User: The target is a GTP-binding protein from Alphaproteobacteria.

Target sequence: MSNTPHELADEFPEFAEKMHRLKVEDAHFAKLFDDYHEINRAIHRAEAKIEPTDDLHMEDMRKRRMVLKDEIYGMLMT

Starting antibody Fv, numbered sequentially along each chain: VH: QVQLVQSGAEVKKPGASVKVSCKAFGYTFTSDAIHWVRQAPGQGLEWVGWIFPRTGVTRYAQKFQGRVTMTRDTSISTAYMELSRLRSDDTAVYYCARIRYGTKIGLDSWGQGTMVTVSS VL: DIQMTQSPSSVSASVGDRVTIACQASQYVNNYLNWYQQRPGKAPQLLIYAASNLHSGVPSRFSGSGSGTDFTLTINSLQPEDFATYYCQQDWGNPMTFGGGTKLEIK

This is the structural model for those sequences.
């Protein structure tokens, strides 16, 4: 189990069952979930200095994560 | 105290467009999604779509896709819903409402509603 | 889309009565079921969320129960201010959908 901050299960604990259902049943949601995981992992590797990057690139990655999180949340609250 | 205040009633002809505003008070506008729900006279409630003001991300109900546009202006804490190519069955009260971020609480704050009447 | 069917469509009752309103989903919705009260000429107001939780400020005479597809709203000791239309709403399936409403009239 990863100790990575901002994992979707930790961000949306009240939606665990709906999140699981959508991952299985909705291809668009599954892609959003996978894209979020990928960008979140990239951000945390950069923050931990495993793959360092510049401030502008970090800012861009965090904005992309935020957009993905909002799209995911929009499907959870719909 | 959370409050959503909507623009006034509109009367439109078929084929026109309408833009309804929803101004938020009493909470950080960018923190929660704004939903739009409509109610035809004497009828039930129908979800139109949502916008997340922080990012401008939107999602629309399939029946409104291509006719509805939701936007916001974060500098004045205001969300907008524009519905185009109006027809008589678009006559309804349009509500904005919010859901508190990350919770299953549902639509816990509603605007007062905006009556949109479409008639020839 | 998940269809939400409410019954009865209307009910007349007296102050002090116990009233039960049913809501049935066409598909499984877990406990993602909310109840709203709408007084005439007013916006809906949240009463119950996640099937059984009272929203802040809602009197304890209101309660919700059920899961899966069958849900109920119960009003114990009906009061004059409870004259309203009641809607259930699911947000398990996309999009969210509402029941057709149950109009409660006070005799």
């Amino acid at each position: 189990m990863s100790n990575t901050p901002h994992e979707l299960a930790d961000e949306f604990p009240e939606f665990a069952e709906k999140m699981h259902r959508l991952k299985v049943e909705d291809a668009h949601f599954a892609k959003l979930f996978d894209d979020y995981h990928e960008i979140n992992r990239a951000i945390h590797r950069a923050e931990a200095k495993i793959e360092p990057t510049d401030d502008l690139h970090m800012e861009d990655m965090r904005k992309r994560r935020m957009v993905l999180k909002d799209e995911i949340y929009g499907m959870l609250m719909t | 105290q959370v409050q959503l205040v909507q623009s006034g009633a509109e009367v439109k002809k078929p084929g026109a467009s309408v833009k309804v505003s929803c101004k938020a008070f009493g909470y950080t506008f960018t923190s929660d999604a704004i939903h739009w729900v409509r109610q035809a006279p004497g009828q039930g409630l129908e979800w139109v779509g949502w916008i997340f003001p922080r990012t401008g991300v939107t999602r629309y109900a399939q029946k409104f896709q291509g006719r509805v546009t939701m936007t916001r202006d974060t500098s004045i804490s205001t969300a907008y819903m524009e519905l185009s190519r109006l027809r008589s069955d678009d006559t309804a009260v349009y509500y904005c409402a919010r859901i508190r971020y990350g919770t299953k609480i549902g639509l816990d704050s509603w605007g007062q509603g905006t009556m949109v009447t479409v008639s020839s | 889309d998940i269809q939400m069917t409410q019954s009865p469509s209307s009910v007349s009752a007296s102050v002090g009565d116990r009233v039960t309103i049913a809501c049935q989903a066409s598909q499984y919705v877990n406990n993602y079921l909310n109840w709203y009260q709408q007084r005439p000429g007013k916006a809906p107001q949240l009463l119950i969320y996640a099937a059984s939780n009272l929203h802040s400020g809602v009197p304890s005479r209101f309660s919700g129960s059920g899961s899966g597809t069958d849900f109920t709203l119960t009003i114990n000791s009906l009061q004059p201010e409870d004259f309203a239309t009641y809607y259930c709403q699911q947000d398990w399936g996309n999009p969210m959908t509402f029941g057709g409403g149950t109009k409660l009239e006070i005799k």

Expert: All structures and binding outcomes here are computed predictions, not experimental measurements.

User: What happens with light G93Q and N94A?

Expert: Light G93 grazes target R21 and T78, while light N94 touches T78 and hydrogen-bonds to the target's M75 backbone. The variant scores below the starting design, which remains the template. No reliable pose emerges, though losing that hydrogen bond may contribute.

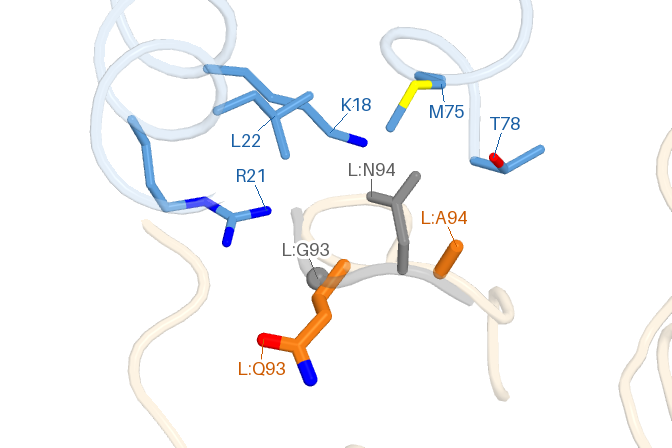
Light G93Q and N94A near target R21, M75 and T78, with old side chains gray, new ones orange and target residues blue. Throughout, dashed lines are the polar contacts of just the one model drawn; only those that persist from model to model count as bonds in the text.

User: What about heavy Y101G and K104N?

Expert: Heavy Y101 rests against target F12, K69 and Y73, and heavy K104 against target E14 and F15. Predicted affinity decreases sharply. The new contacts are uncertain, but shortening both side chains probably removes useful packing.

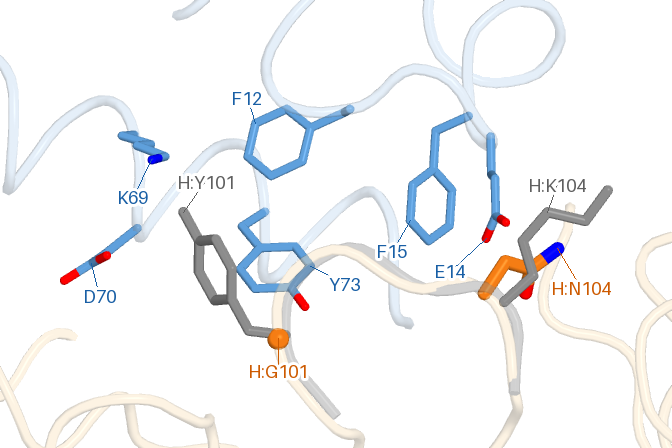
Heavy Y101G and K104N near target F12, E14, F15 and Y73.

User: And light W92A with N94V?

Expert: Light W92 lies against target E17, K18 and R21, and light N94 bonds to the target's M75 backbone. The predicted effect is strongly negative. The complex cannot be placed reliably; losing the broad indole ring, the amide or both could be responsible.

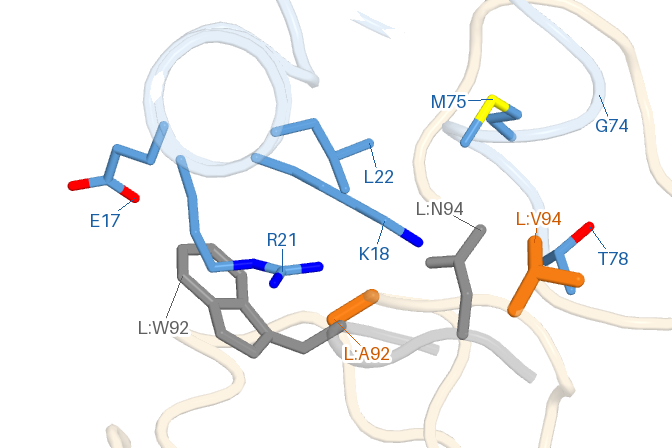
Light W92A and N94V overlaid on the earlier pose, near target E17, K18, R21 and T78.

User: How do light Y32F and D91S fare?

Expert: Light Y32 contacts target F15 and K18 and hydrogen-bonds to the E14 and K18 backbones. Light D91 bonds through its own backbone to target K18. This variant scores far above the template and replaces it. Light F32 keeps the packing without the hydrogen bonds, and light S91 keeps the backbone bond. Shedding a hydroxyl and a charge may make this surface cheaper to bury, but their contributions cannot be separated.

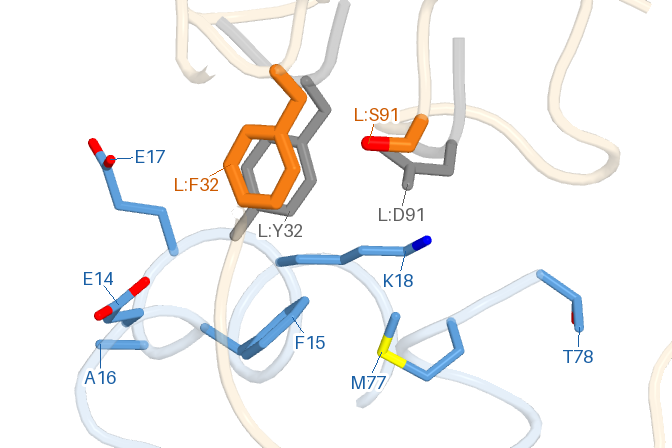
Light Y32F and D91S near target E14, F15 and K18.

User: What do heavy Y101V and K104E do?

Expert: Heavy Y101 now touches target F12 and Y73, and heavy K104 meets target E14 and F15. The pair is predicted to diminish binding greatly. Valine reaches only Y73, while glutamate loses F15 and puts negative charge beside E14, suggesting both poorer packing and repulsion.

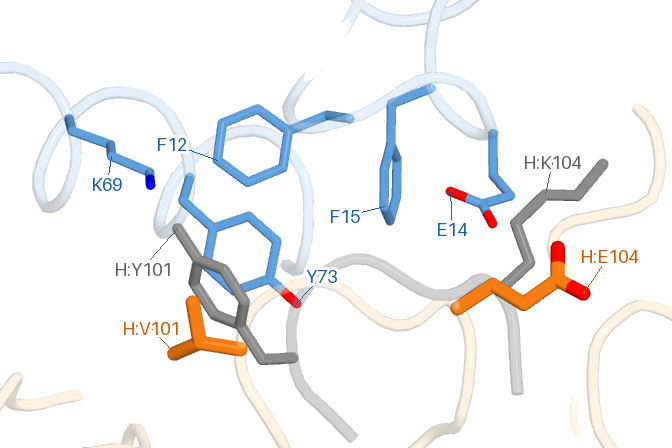
Heavy Y101V and K104E near target F12, E14, F15 and Y73.

User: And heavy R100K with Y101F?

Expert: Heavy R100 only brushes target Y73, while heavy Y101 leans on target F12 and Y73. Predicted affinity is essentially unchanged, so the template stays. Lysine remains peripheral, and phenylalanine contacts target F12, K69 and Y73. In this template, the ring seems to matter more than its hydroxyl.

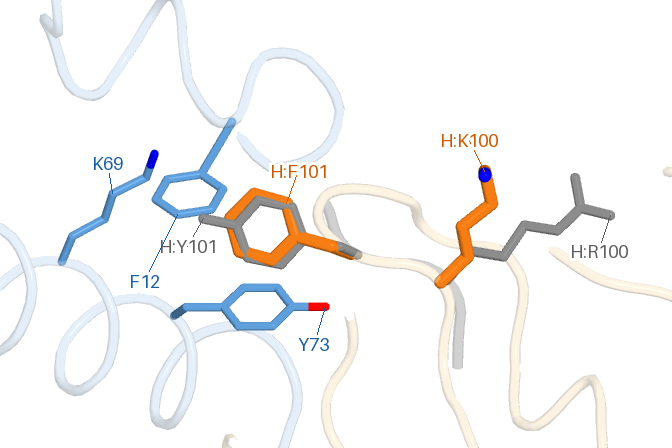
Heavy R100K and Y101F near target F12, K69 and Y73.

User: What follows from heavy H35P and G102L?

Expert: Heavy H35 touches target M77, and the heavy G102 backbone bonds to target Y73. The variant is far inferior by the score. Proline makes no lasting contact. Leucine keeps the bond and reaches target F12, which heavy Y101 loses. Crowding in the loop or backbone strain from proline could explain the result.

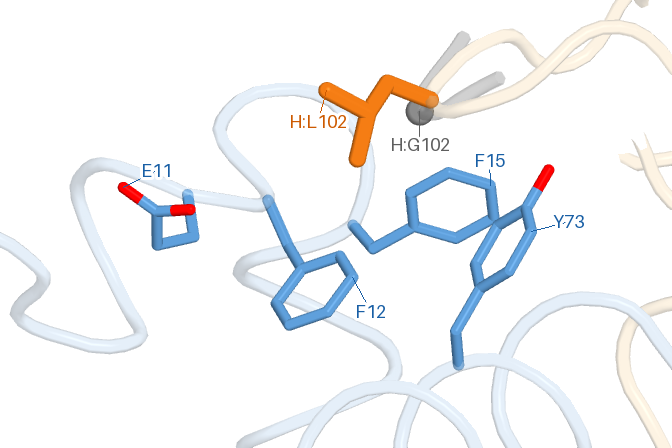
Heavy G102L near target F12, F15 and Y73.

User: How about heavy I99R and light W92L?

Expert: Heavy I99 contacts target M77. Light W92 covers target E17, K18 and R21, with its backbone bonding to the last two. Predicted affinity decreases steeply. Arginine adds a bond to the M77 backbone, while leucine keeps tryptophan's neighbours but loses both bonds. That loss, or placing a charge against methionine, may outweigh the gain.

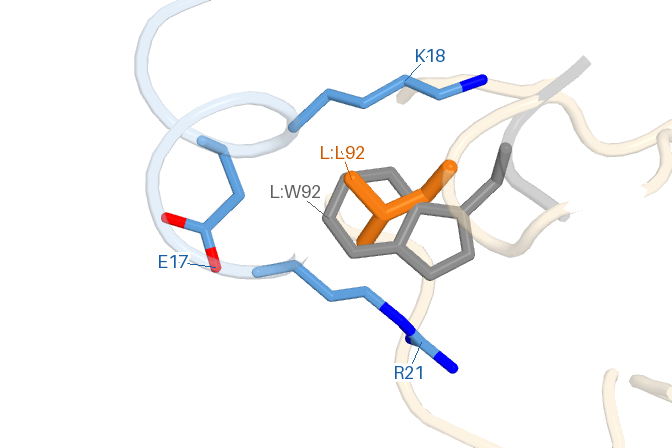
Light W92L near target E17, K18 and R21.

User: What about heavy K104L with light N94D?

Expert: Heavy K104 sits against target E14 and F15, and light N94 hydrogen-bonds to target K18 and the M75 backbone. This variant scores far below the template. Its pose is unresolved, but leucine offers E14 no opposite charge, and aspartate cannot donate a hydrogen bond to a backbone carbonyl; either could matter.

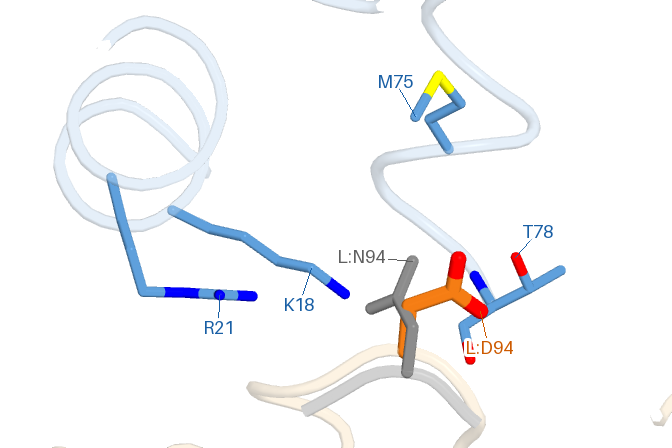
Light N94D overlaid on the earlier pose, near target K18, M75 and T78.

User: And heavy V57Y with Y101I?

Expert: Heavy V57 touches target D70 and E71, and heavy Y101 touches target F12 and Y73. The predicted effect is heavily negative. Without a dependable structure, the missing ring at heavy 101 and added bulk at heavy 57 are only possible causes.

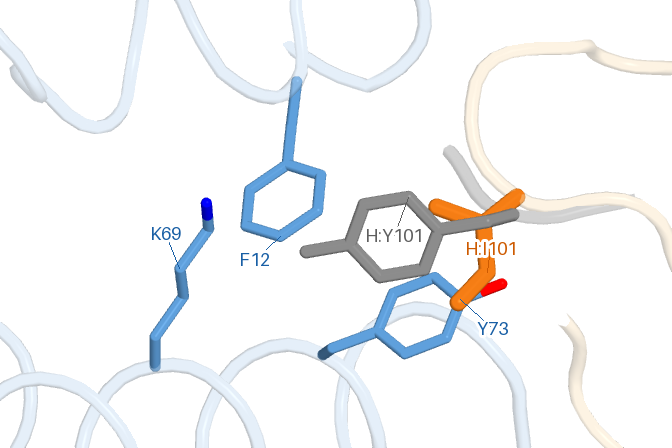
Heavy Y101I overlaid on the earlier pose, near target F12, K69 and Y73.

User: How do heavy T55R and R59I compare?

Expert: Heavy T55 contacts target M66 and hydrogen-bonds to D70. Heavy R59 lies along target G74, M75 and T78, bonding to T78. The variant scores about level with the template and is not kept. The new arginine forms a salt bridge with D70, while isoleucine gives up T78, so gain and loss may cancel.

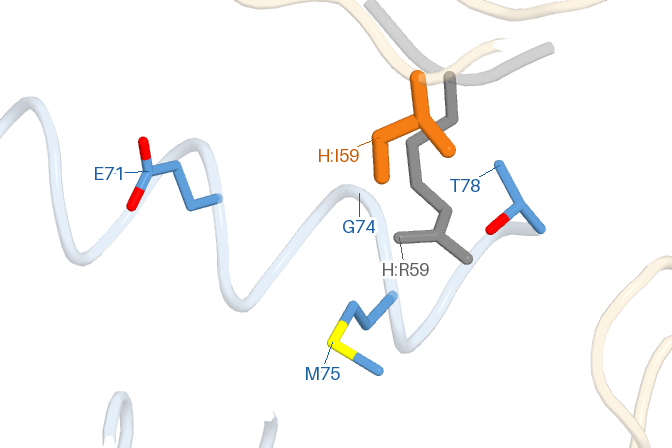
Heavy R59I near target G74, M75 and T78.

User: What happens with heavy R54K and G102S?

Expert: Heavy R54 touches target M66 and forms a salt bridge with D70, close to K69. The heavy G102 backbone bonds to target Y73. The substitutions are predicted to diminish binding severely. No trustworthy pose results. Lysine may bridge less well, or the loop may need glycine's flexibility, which would also fit heavy G102L.

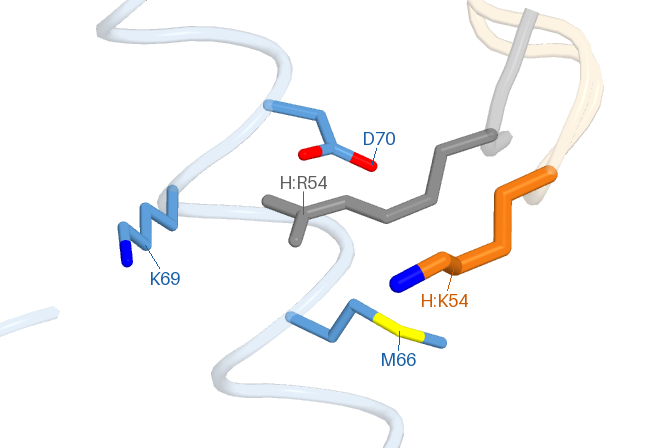
Heavy R54K near target M66, K69 and D70.

User: And heavy V57L with light S91R?

Expert: Heavy V57 meets target D70 and E71, and the light S91 backbone bonds to target K18. Predicted affinity decreases. Leucine retains only E71, while arginine preserves the backbone bond. A large positive side chain may be unwelcome near K18, though the lost packing could also count.

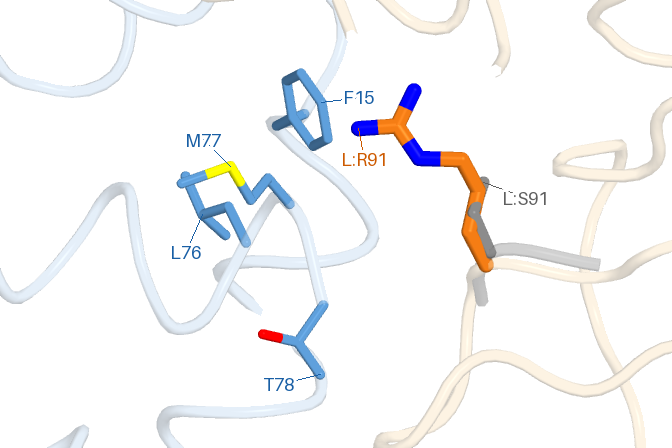
Light S91R near target F15, L76, M77 and T78.

User: What do heavy R54T and Y101N do?

Expert: Heavy R54 pairs with target D70 and touches M66, while heavy Y101 spans target F12 and Y73. By the score, the variant is greatly inferior. Threonine loses the salt bridge and hardly reaches M66, and asparagine holds only Y73. Both are probably too small to replace the original contacts.

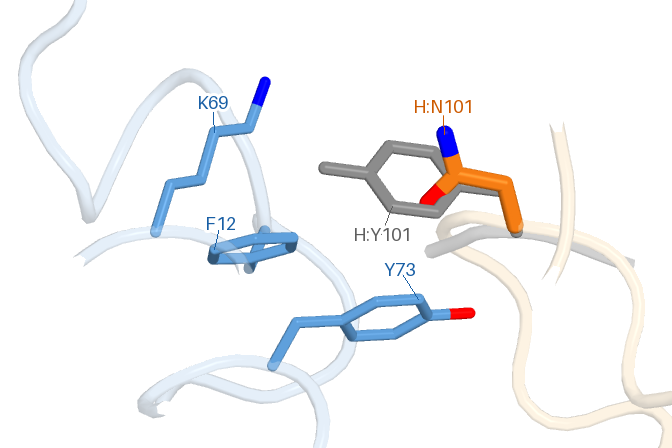
Heavy Y101N near target F12, K69 and Y73.

User: How about heavy R59Y and light N94D?

Expert: Heavy R59 contacts target G74, M75 and T78, and light N94 bonds to target K18 and the M75 backbone. The predicted effect is large and negative. The binding geometry is uncertain, but both variants containing light N94D fare badly, hinting that an acid is poorly suited there.

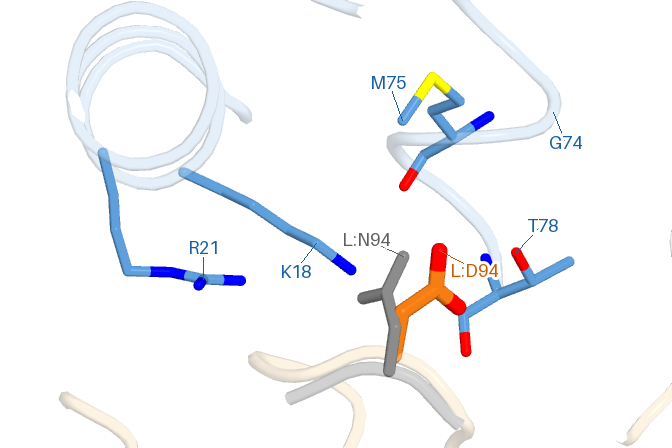
Light N94D overlaid on the earlier pose, near target K18, G74, M75 and T78.

User: What about heavy A33W and F52I?

Expert: Heavy A33 scarcely reaches target Y73, and heavy F52 rests on target D70. The pair is predicted to boost binding and becomes the template. Tryptophan covers target D70, Y73 and G74, while isoleucine keeps D70. Heavy I99 and Y101 gain contacts as heavy W47 and W50 lose some. The indole plausibly fills space over the target's glycine, with isoleucine making room, although neither substitution is tested alone.

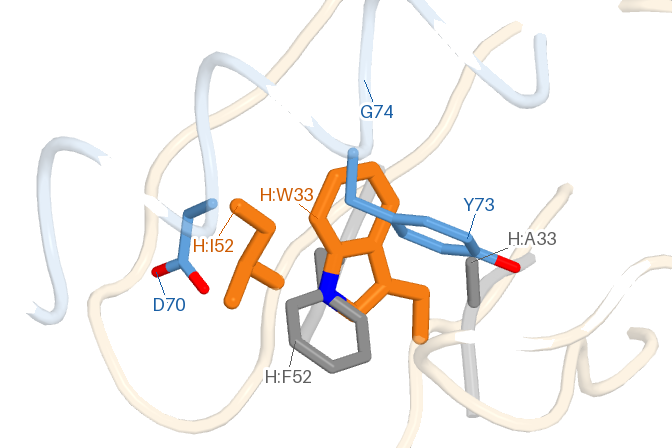
Heavy A33W and F52I near target D70, Y73 and G74.

User: And light N30D with N94S?

Expert: Light N30 hydrogen-bonds to target E17, and light N94 now only touches target T78. Predicted affinity increases, making this the template. Serine keeps the T78 contact, while aspartate loses the bond and sits near the like-charged E17. These contacts do not explain the improvement.

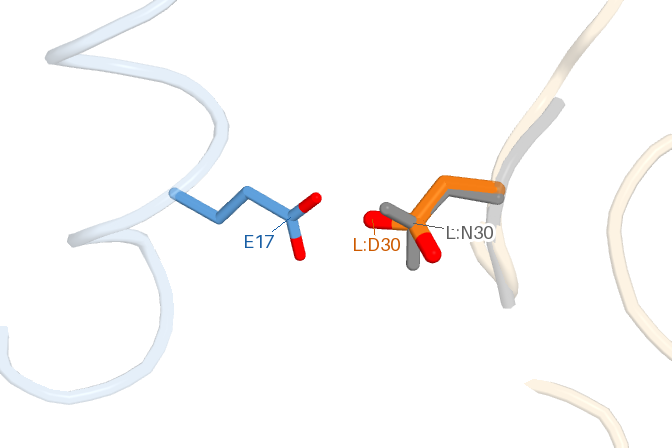
Light N30D near target E17.

User: How do heavy T55S and K104L fare?

Expert: Heavy T55 now just skims target D70, while heavy K104 contacts target E14 and F15 and hydrogen-bonds with E14. The variant scores below the template. Serine has no stable contact. Leucine keeps the packing and its own backbone bond but loses lysine's bond to the E14 backbone, suggesting that the charged tip is useful.

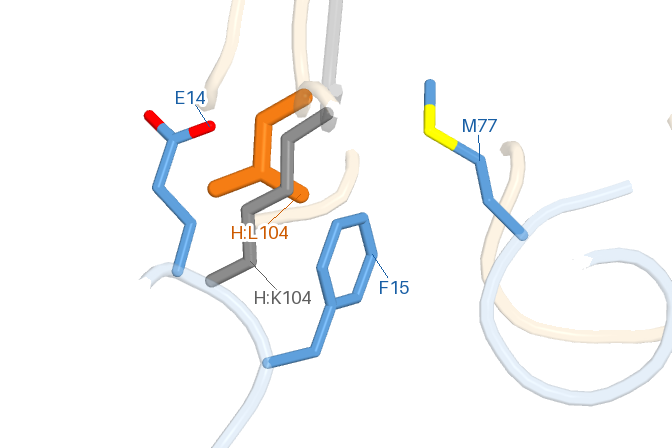
Heavy K104L near target E14, F15 and M77.

User: Which design is best overall?

Expert: It carries heavy A33W and F52I with light N30D, Y32F, D91S and N94S. It scores far above the start, and its interface is predicted with confidence.

Final sequence: VH: QVQLVQSGAEVKKPGASVKVSCKAFGYTFTSDWIHWVRQAPGQGLEWVGWIIPRTGVTRYAQKFQGRVTMTRDTSISTAYMELSRLRSDDTAVYYCARIRYGTKIGLDSWGQGTMVTVSS VL: DIQMTQSPSSVSASVGDRVTIACQASQYVDNFLNWYQQRPGKAPQLLIYAASNLHSGVPSRFSGSGSGTDFTLTINSLQPEDFATYYCQQSWGSPMTFGGGTKLEIK

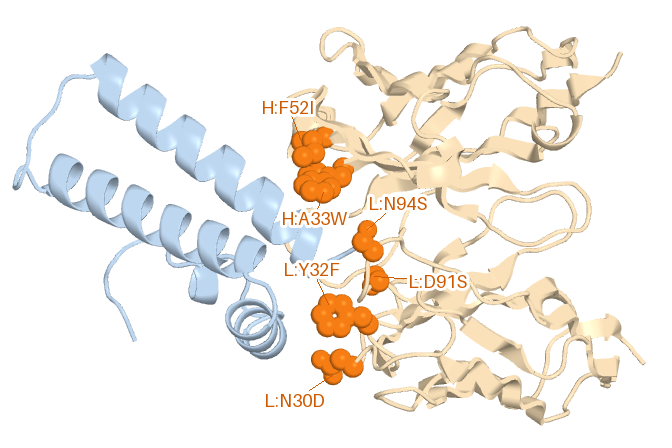
The whole final complex, with the target pale blue, the binder pale orange and side chains that differ from the start as orange spheres.

User: What does this target want from a binder?

Expert: The predictions favor aromatic rings against the target helix around D70 and Y73: tryptophan at heavy 33, paired with isoleucine at heavy 52, and tyrosine at heavy 101, where phenylalanine also appears tolerated. They favor positive partners for the target's acids, with heavy R54 at D70 and heavy K104 at E14, and a flexible glycine at heavy 102.

On the light chain, they favor F32 against target F15 and K18, W92 against target K18 and R21, and small, neutral serines at 91 and 94 beside target T78.

They argue against removing the rings at heavy 101 or light 92, replacing heavy K104, enlarging heavy G102, or putting a charge at light 91 or aspartate at light 94. Because every variant pairs two substitutions, each single-position preference remains an inference.